Scientist: The binder covers a patch of helix and neighbouring loops on a thioredoxin domain-containing protein from Lactobacillaceae.

The target sequence is: MEFYQPSKHTDAQLQAAIQDHPKVIVFLQADWCGDCKAIKPFVKELRQLAEQKGAFWIDADRDANIEFAKEQGLRGIPAFILFDQGQQKAHIGNGERLAPQAVQAWLAQEL

The starting 92-residue minibinder is: QTIEELFRELGKEFLGDDFDEEVVDIFIEFYKELEDSEEDALERLYYAAYLAIFDYFKKKYGKRFDDEEEYKKIDKIAKKFAKKFIEKLKKQ

What does that patch offer?

Colleague: The target exposes nonpolar F3, W32, P41 and F42 among charged D35, K37, E45 and R97, facing mainly the binder's third and fourth helices. All structures and outcomes here are computed by comparing predicted interfaces, and none is measured. Residues are the binder's unless we call them the target's.

Scientist: Trial 1 is E39→I, at a loop position with no steady contact. What does it do to engagement?

Colleague: Predicted engagement is stronger, making this the incumbent, our best design so far. I39 rests against target P41, whose nonpolar ring probably suits isoleucine better than glutamate.

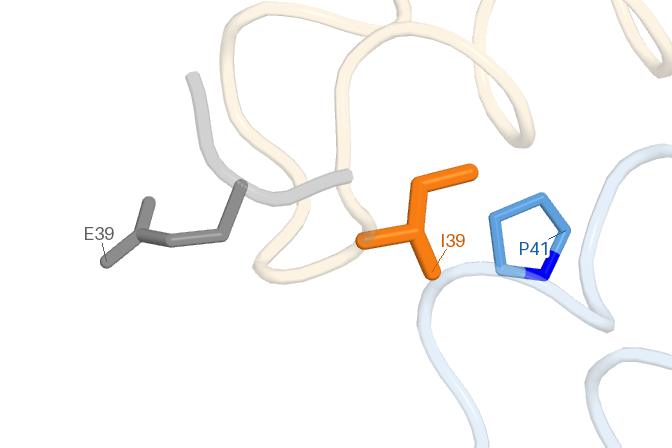
E39→I near target P41, with the old side chain gray, the new one orange and target residues blue. Here and below, any dashes link polar atoms that lie close in one sampled model; some don't hold up in repeat predictions, and the text doesn't count them.

Scientist: Trial 2 combines S37→F, K58→R and E68→H. Loop residue S37 has no steady partner, K58 pairs with target D35, and E68 meets target W32 and R62. Is this a better binder?

Colleague: No, it is predicted to be far poorer. No reliable pose emerges, and the three replacements cannot be judged separately.

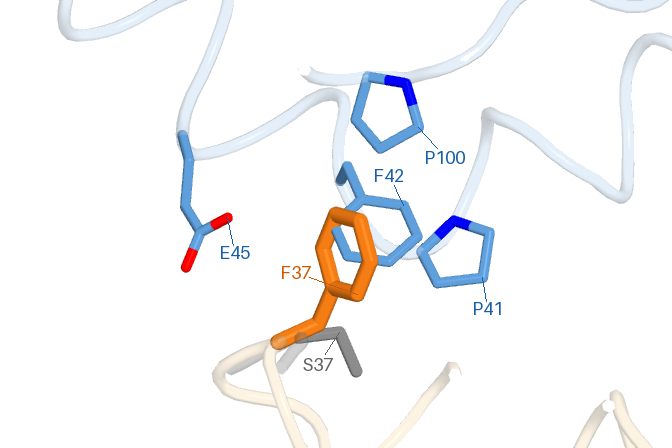
S37→F overlaid on the earlier pose, with target P41, F42, E45 and P100.

Scientist: I only want improved binding. Does trial 3 qualify, with F30→S in helix 2, where F30 grazes target R97?

Colleague: It does; predicted binding rises sharply, and it becomes the incumbent. S30 makes no steady contact, but the pose shifts, bringing L42 to target M1 and R64 to target D35. Removing the bulky ring may let the binder settle better.

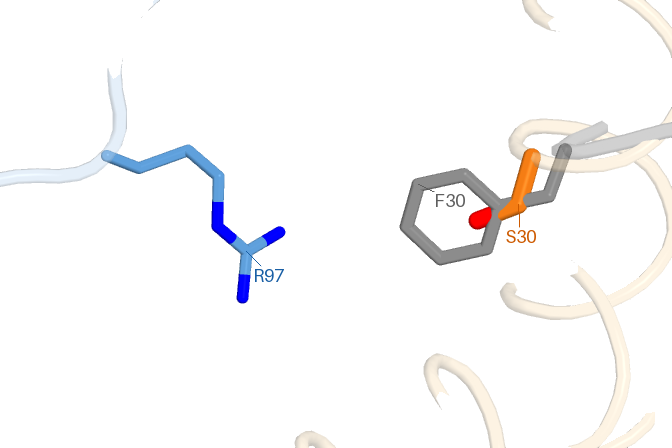
F30→S with target R97.

Scientist: Trial 4 is D75→N in helix 4, where D75 currently lacks a steady partner. What happens to engagement?

Colleague: It is predicted to weaken. N75 reaches target W32, but D66 leaves that ring and R64 loses target D35. Those losses may outweigh the gain.

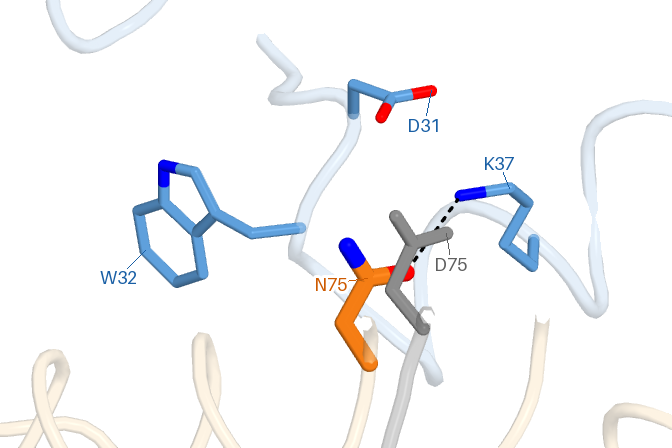
D75→N with target D31, W32 and K37.

Scientist: In helix 3, Y50 lies against target K37. Does trial 5, Y50→E, beat the incumbent?

Colleague: No, modelled binding is far poorer. E50 forms a salt bridge with target K37, while Y47 loses that lysine. Aromatic packing along the lysine's carbon chain seems more valuable than pairing its charge.

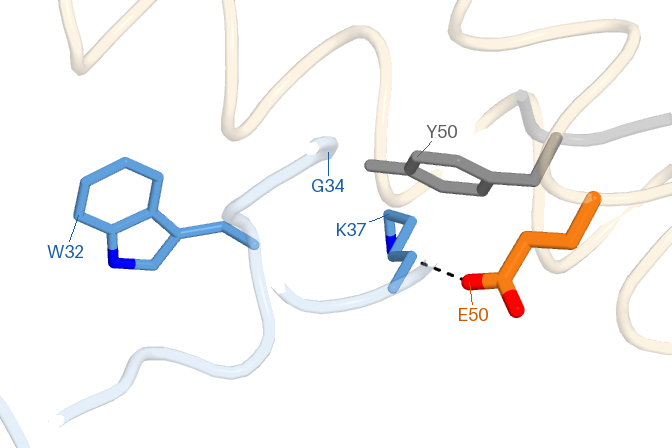
Y50→E with target W32, G34 and K37.

Scientist: Trial 6 is K58→R alone, at a helix 3 position now without steady contact. Does it count as an improvement?

Colleague: It doesn't; predicted binding is flat, so the incumbent stays. R58 pairs with target D35, near the like-charged target R97, while R64 lets go. One salt bridge probably just replaces another.

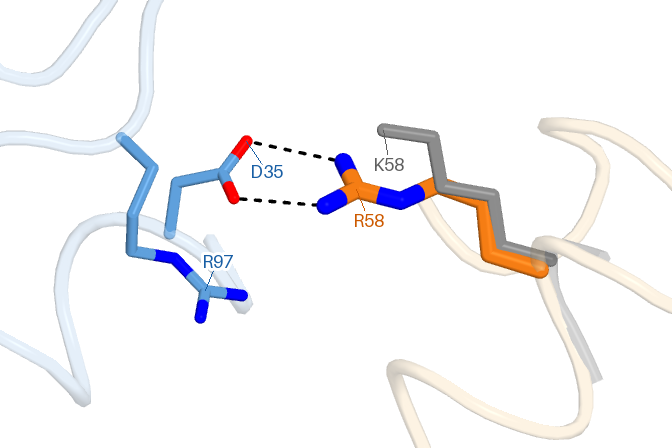
K58→R with target D35 and R97.

Scientist: Y47 in helix 3 hydrogen-bonds to the target's E2 and F3 backbone and touches its K37 and P41. What should trial 7, Y47→K, do?

Colleague: Expect much weaker engagement. The pose is too uncertain to read, but lysine plausibly forfeits the ring's packing and brings positive charge near target K37.

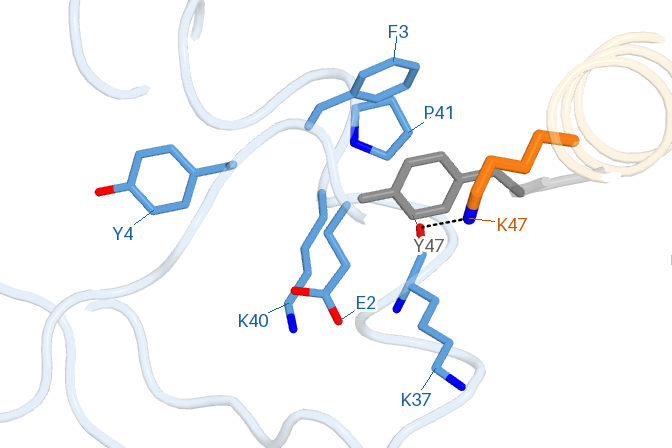
Y47→K with target E2, F3, K37 and P41.

Scientist: Loop residue D36 only brushes target F42 and E45. Is trial 8, D36→V, the better binder?

Colleague: No, it is poorer in the prediction. V36 nestles against target F42, but L42, L51 and R64 lose contacts. The local gain may cost more elsewhere.

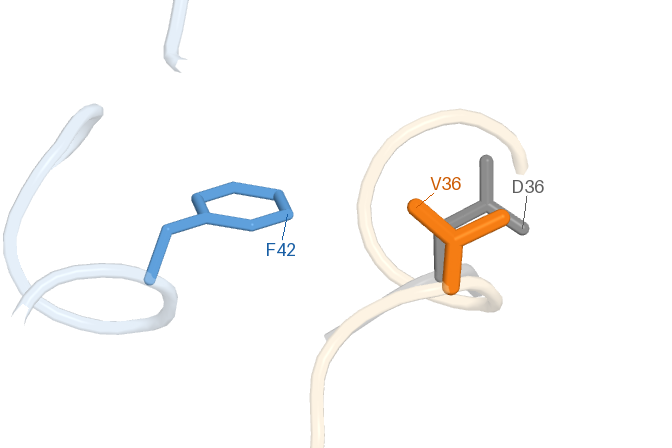
D36→V with target F42.

Scientist: Trial 9 joins D36→A, Y47→F and K79→N. Besides the contacts just described for D36 and Y47, K79 in helix 4 touches target M1. Does it qualify?

Colleague: It doesn't; computed binding falls steeply and the pose shifts. A36 remains peripheral, N79 grazes target K37, and F47 still packs but lacks the hydrogen bonds. The missing hydroxyl may matter, though nothing isolates it.

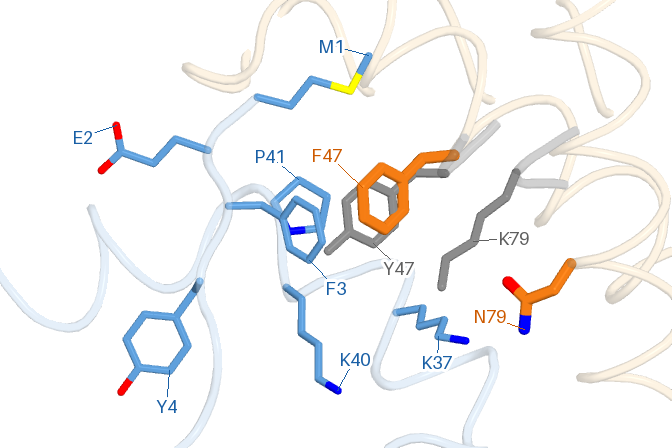
Y47→F and K79→N with target M1, E2, F3, K37 and P41.

Scientist: Loop residue E38 lies against target E45 despite their like charges. What follows from E38→D in trial 10?

Colleague: Much weaker predicted engagement. D38 only skims target P41, and the binder moves. The shorter side chain perhaps cannot maintain the packing on target E45.

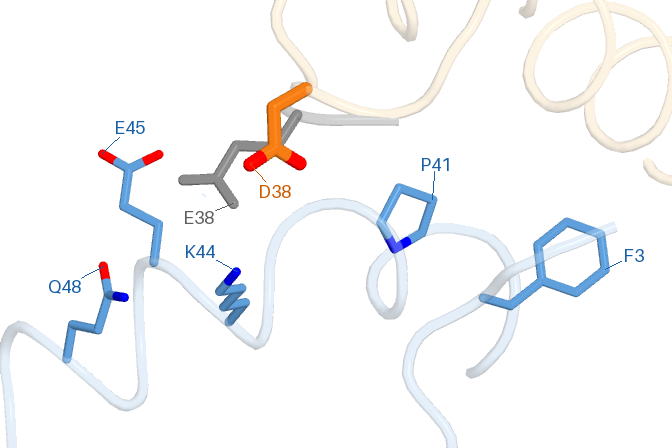
E38→D with target P41, K44 and E45.

Scientist: Trial 11, E38→G, removes that side chain from beside target E45 altogether. Is that better than the incumbent?

Colleague: No, it is predicted to be far poorer. G38 has no lasting contact and the pose shifts again. Both replacements suggest that glutamate's reach matters more than the repulsion.

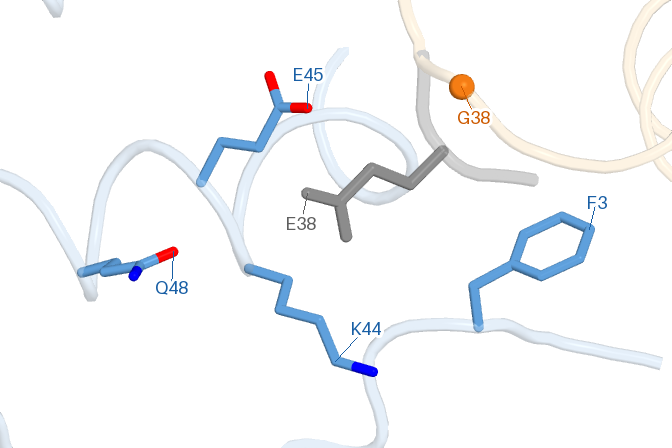
E38→G with target K44, E45 and Q48.

Scientist: D66 in helix 3 touches target W32 and hydrogen-bonds to the backbone of target G34. Does trial 12, D66→P, make the cut?

Colleague: It doesn't; predicted binding drops sharply, with no dependable pose. Proline cannot make that hydrogen bond and may distort the helix.

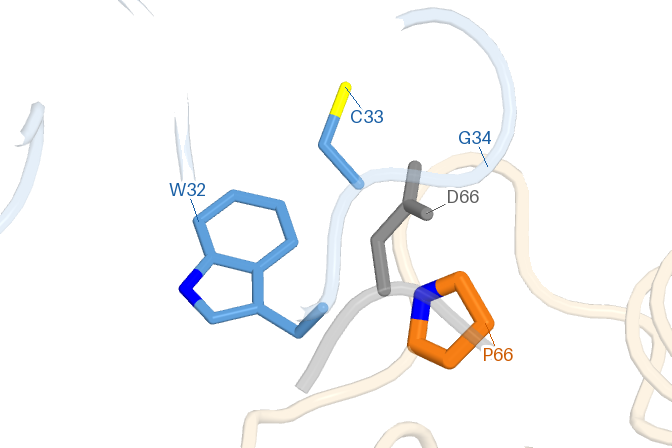
D66→P overlaid on the earlier pose, with target W32, C33 and G34.

Scientist: I39 now sits against target F3 and P41. How does trial 13, I39→Y, affect engagement?

Colleague: It is expected to be much weaker. The binder cannot be placed with confidence; tyrosine may be too large or polar for the spot isoleucine fills.

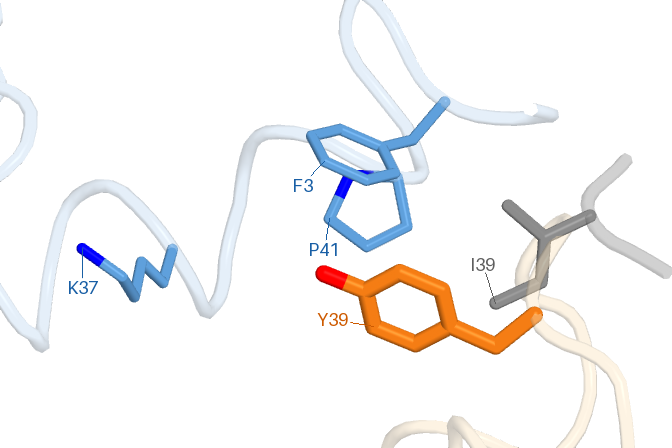
I39→Y with target F3, K37 and P41.

Scientist: F65 in helix 3 makes only glancing contact with target W32. Does F65→P, trial 14, give a better binder?

Colleague: No, a poorer one by prediction. P65 meets target G95 in a shifted pose, and neighbouring R64 loses target D35. Proline probably disturbs the helix end.

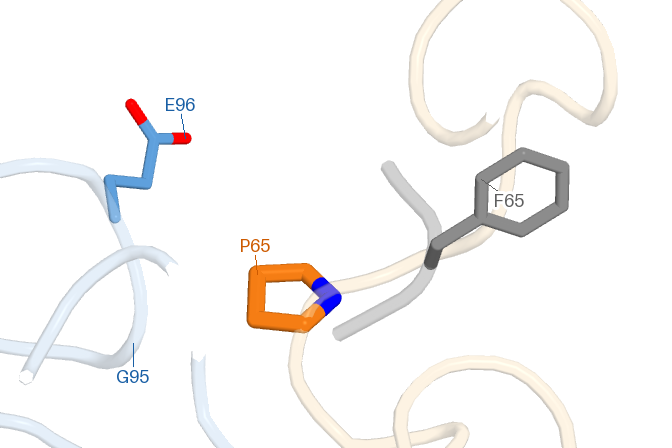
F65→P with target G95 and E96.

Scientist: Trial 15 combines Y47→W, E68→L and K83→P. Y47 bonds to target E2 and F3; in helix 4, E68 grazes target W32 and K83 touches target M1. Does it qualify?

Colleague: It doesn't; modelled binding is far lower and the pose moves. W47 packs without the hydrogen bonds, L68 meets target W32, and P83 has no steady partner. A larger ring or a helix-breaking proline could contribute, but their effects are inseparable here.

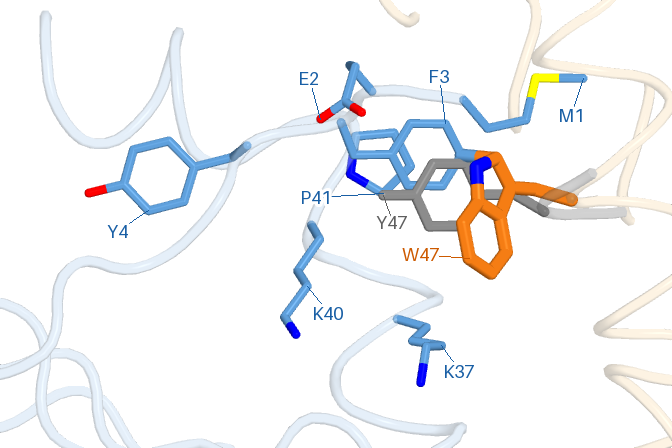
Y47→W with target E2, F3, K37 and P41.

Scientist: Trial 16 makes D36→E, Y46→W and Y71→D. D36 skims target F42 and E45, Y46 in helix 3 touches target M1, and Y71 in helix 4 touches target D31 and W32. What is the forecast?

Colleague: Much weaker predicted engagement. E36 stays marginal, W46 loses its contact, and D71 keeps target W32 while pairing with target K37. Lost tyrosine packing may be the cost, but no single replacement can be blamed.

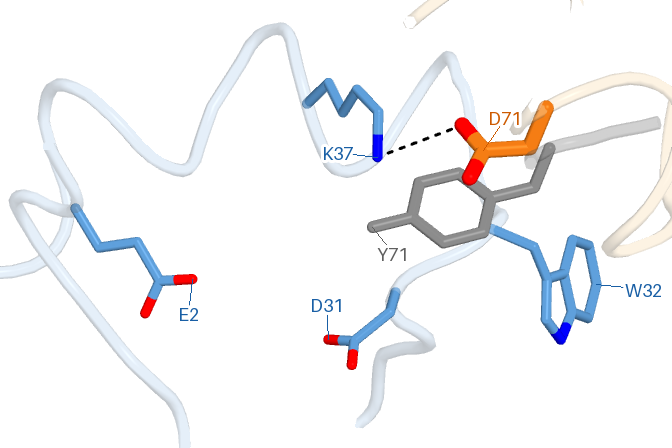
Y71→D with target D31, W32 and K37.

Scientist: E43 in helix 3 leans on target F3. Is trial 17, E43→Y, better than the incumbent?

Colleague: No, computed binding is far poorer. Y43 meets target M1 instead, and D66 loses its bond to target G34. The ring may fit badly beside target F3.

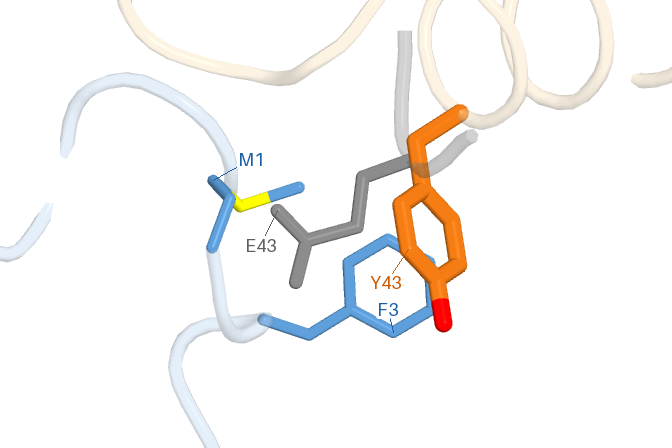
E43→Y with target M1 and F3.

Scientist: Trial 18 combines S37→A, K58→R and K79→D. S37 now touches target P41 and F42, K58 has no steady partner, and K79 touches target M1. Does it qualify?

Colleague: It does; predicted binding rises, and all three enter the incumbent. A37 keeps serine's contacts, R58 pairs with target D35, and D79 has no steady contact. E68 also regains target W32 and R62. Alanine plausibly suits its nonpolar neighbours, and K58→R alone is neutral, but the credit cannot be assigned to one replacement.

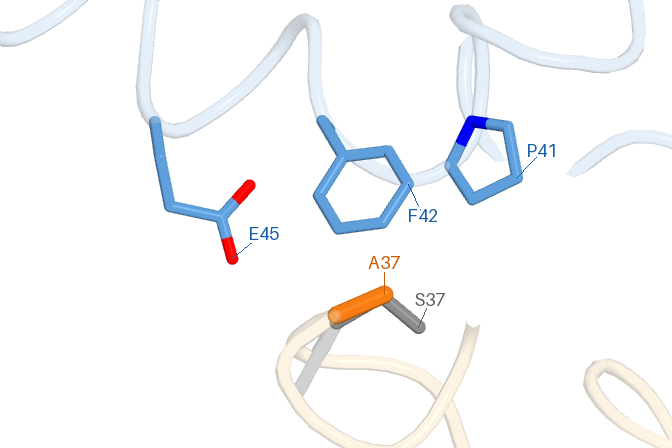
S37→A with target P41, F42 and E45.

Scientist: F54 in helix 3 covers target G34. What does trial 19, F54→W, do to engagement?

Colleague: It is predicted to weaken. W54 still covers that glycine, but Y71 loses target C33 and its hydrogen bonds to the backbone of target G34 and D35. The larger ring probably crowds Y71.

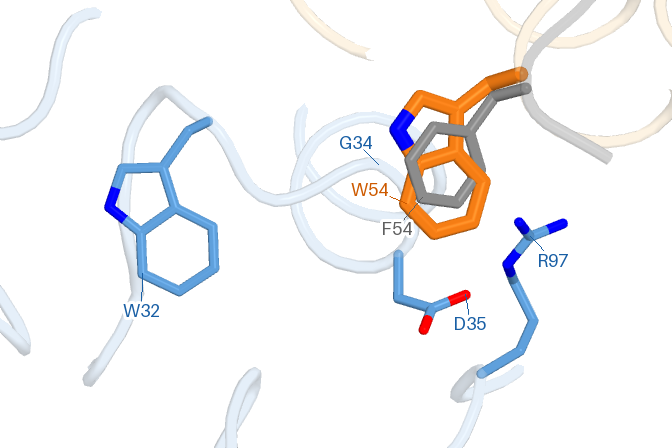
F54→W with target W32, G34, D35 and R97.

Scientist: Which design is best overall?

Colleague: The one from trial 18, carrying F30→S, S37→A, E39→I, K58→R and K79→D. It is predicted to bind far better than the start, with a confidently modelled interface.

Its sequence is: QTIEELFRELGKEFLGDDFDEEVVDIFIESYKELEDAEIDALERLYYAAYLAIFDYFRKKYGKRFDDEEEYKKIDKIADKFAKKFIEKLKKQ

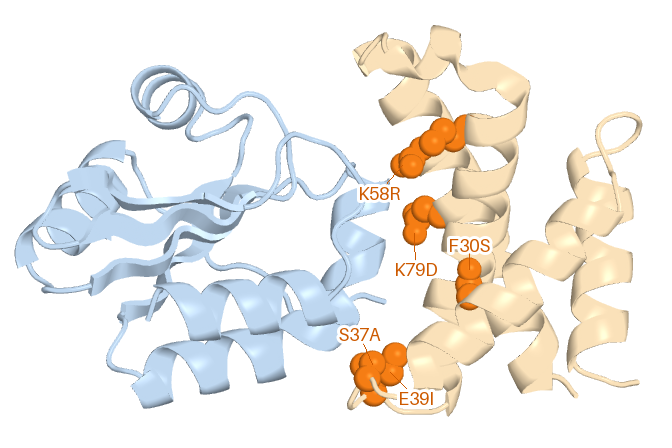
The final complex, with the target pale blue, the binder pale orange and side chains that differ from the start as orange spheres.

Scientist: What does this target want from a binder?

Colleague: The predictions favor aromatic rings at the centre: Y47 against target F3, K37 and P41, Y50 and F54 over target G34, and Y71 along target W32 to D35. In the loop, they favor modest nonpolar side chains at 37 and 39 beside target P41, and glutamate's length at 38. At 30, small serine is preferred to phenylalanine. Around the rim, D55, R58, E68 and D75 pair with target R97, D35, R62 and K37 respectively.

They disfavor charged replacements for Y47 and Y50, bulkier rings at 39, 43 and 54, and prolines at the end of helix 3. A new contact seems to help only when it outweighs whatever it displaces.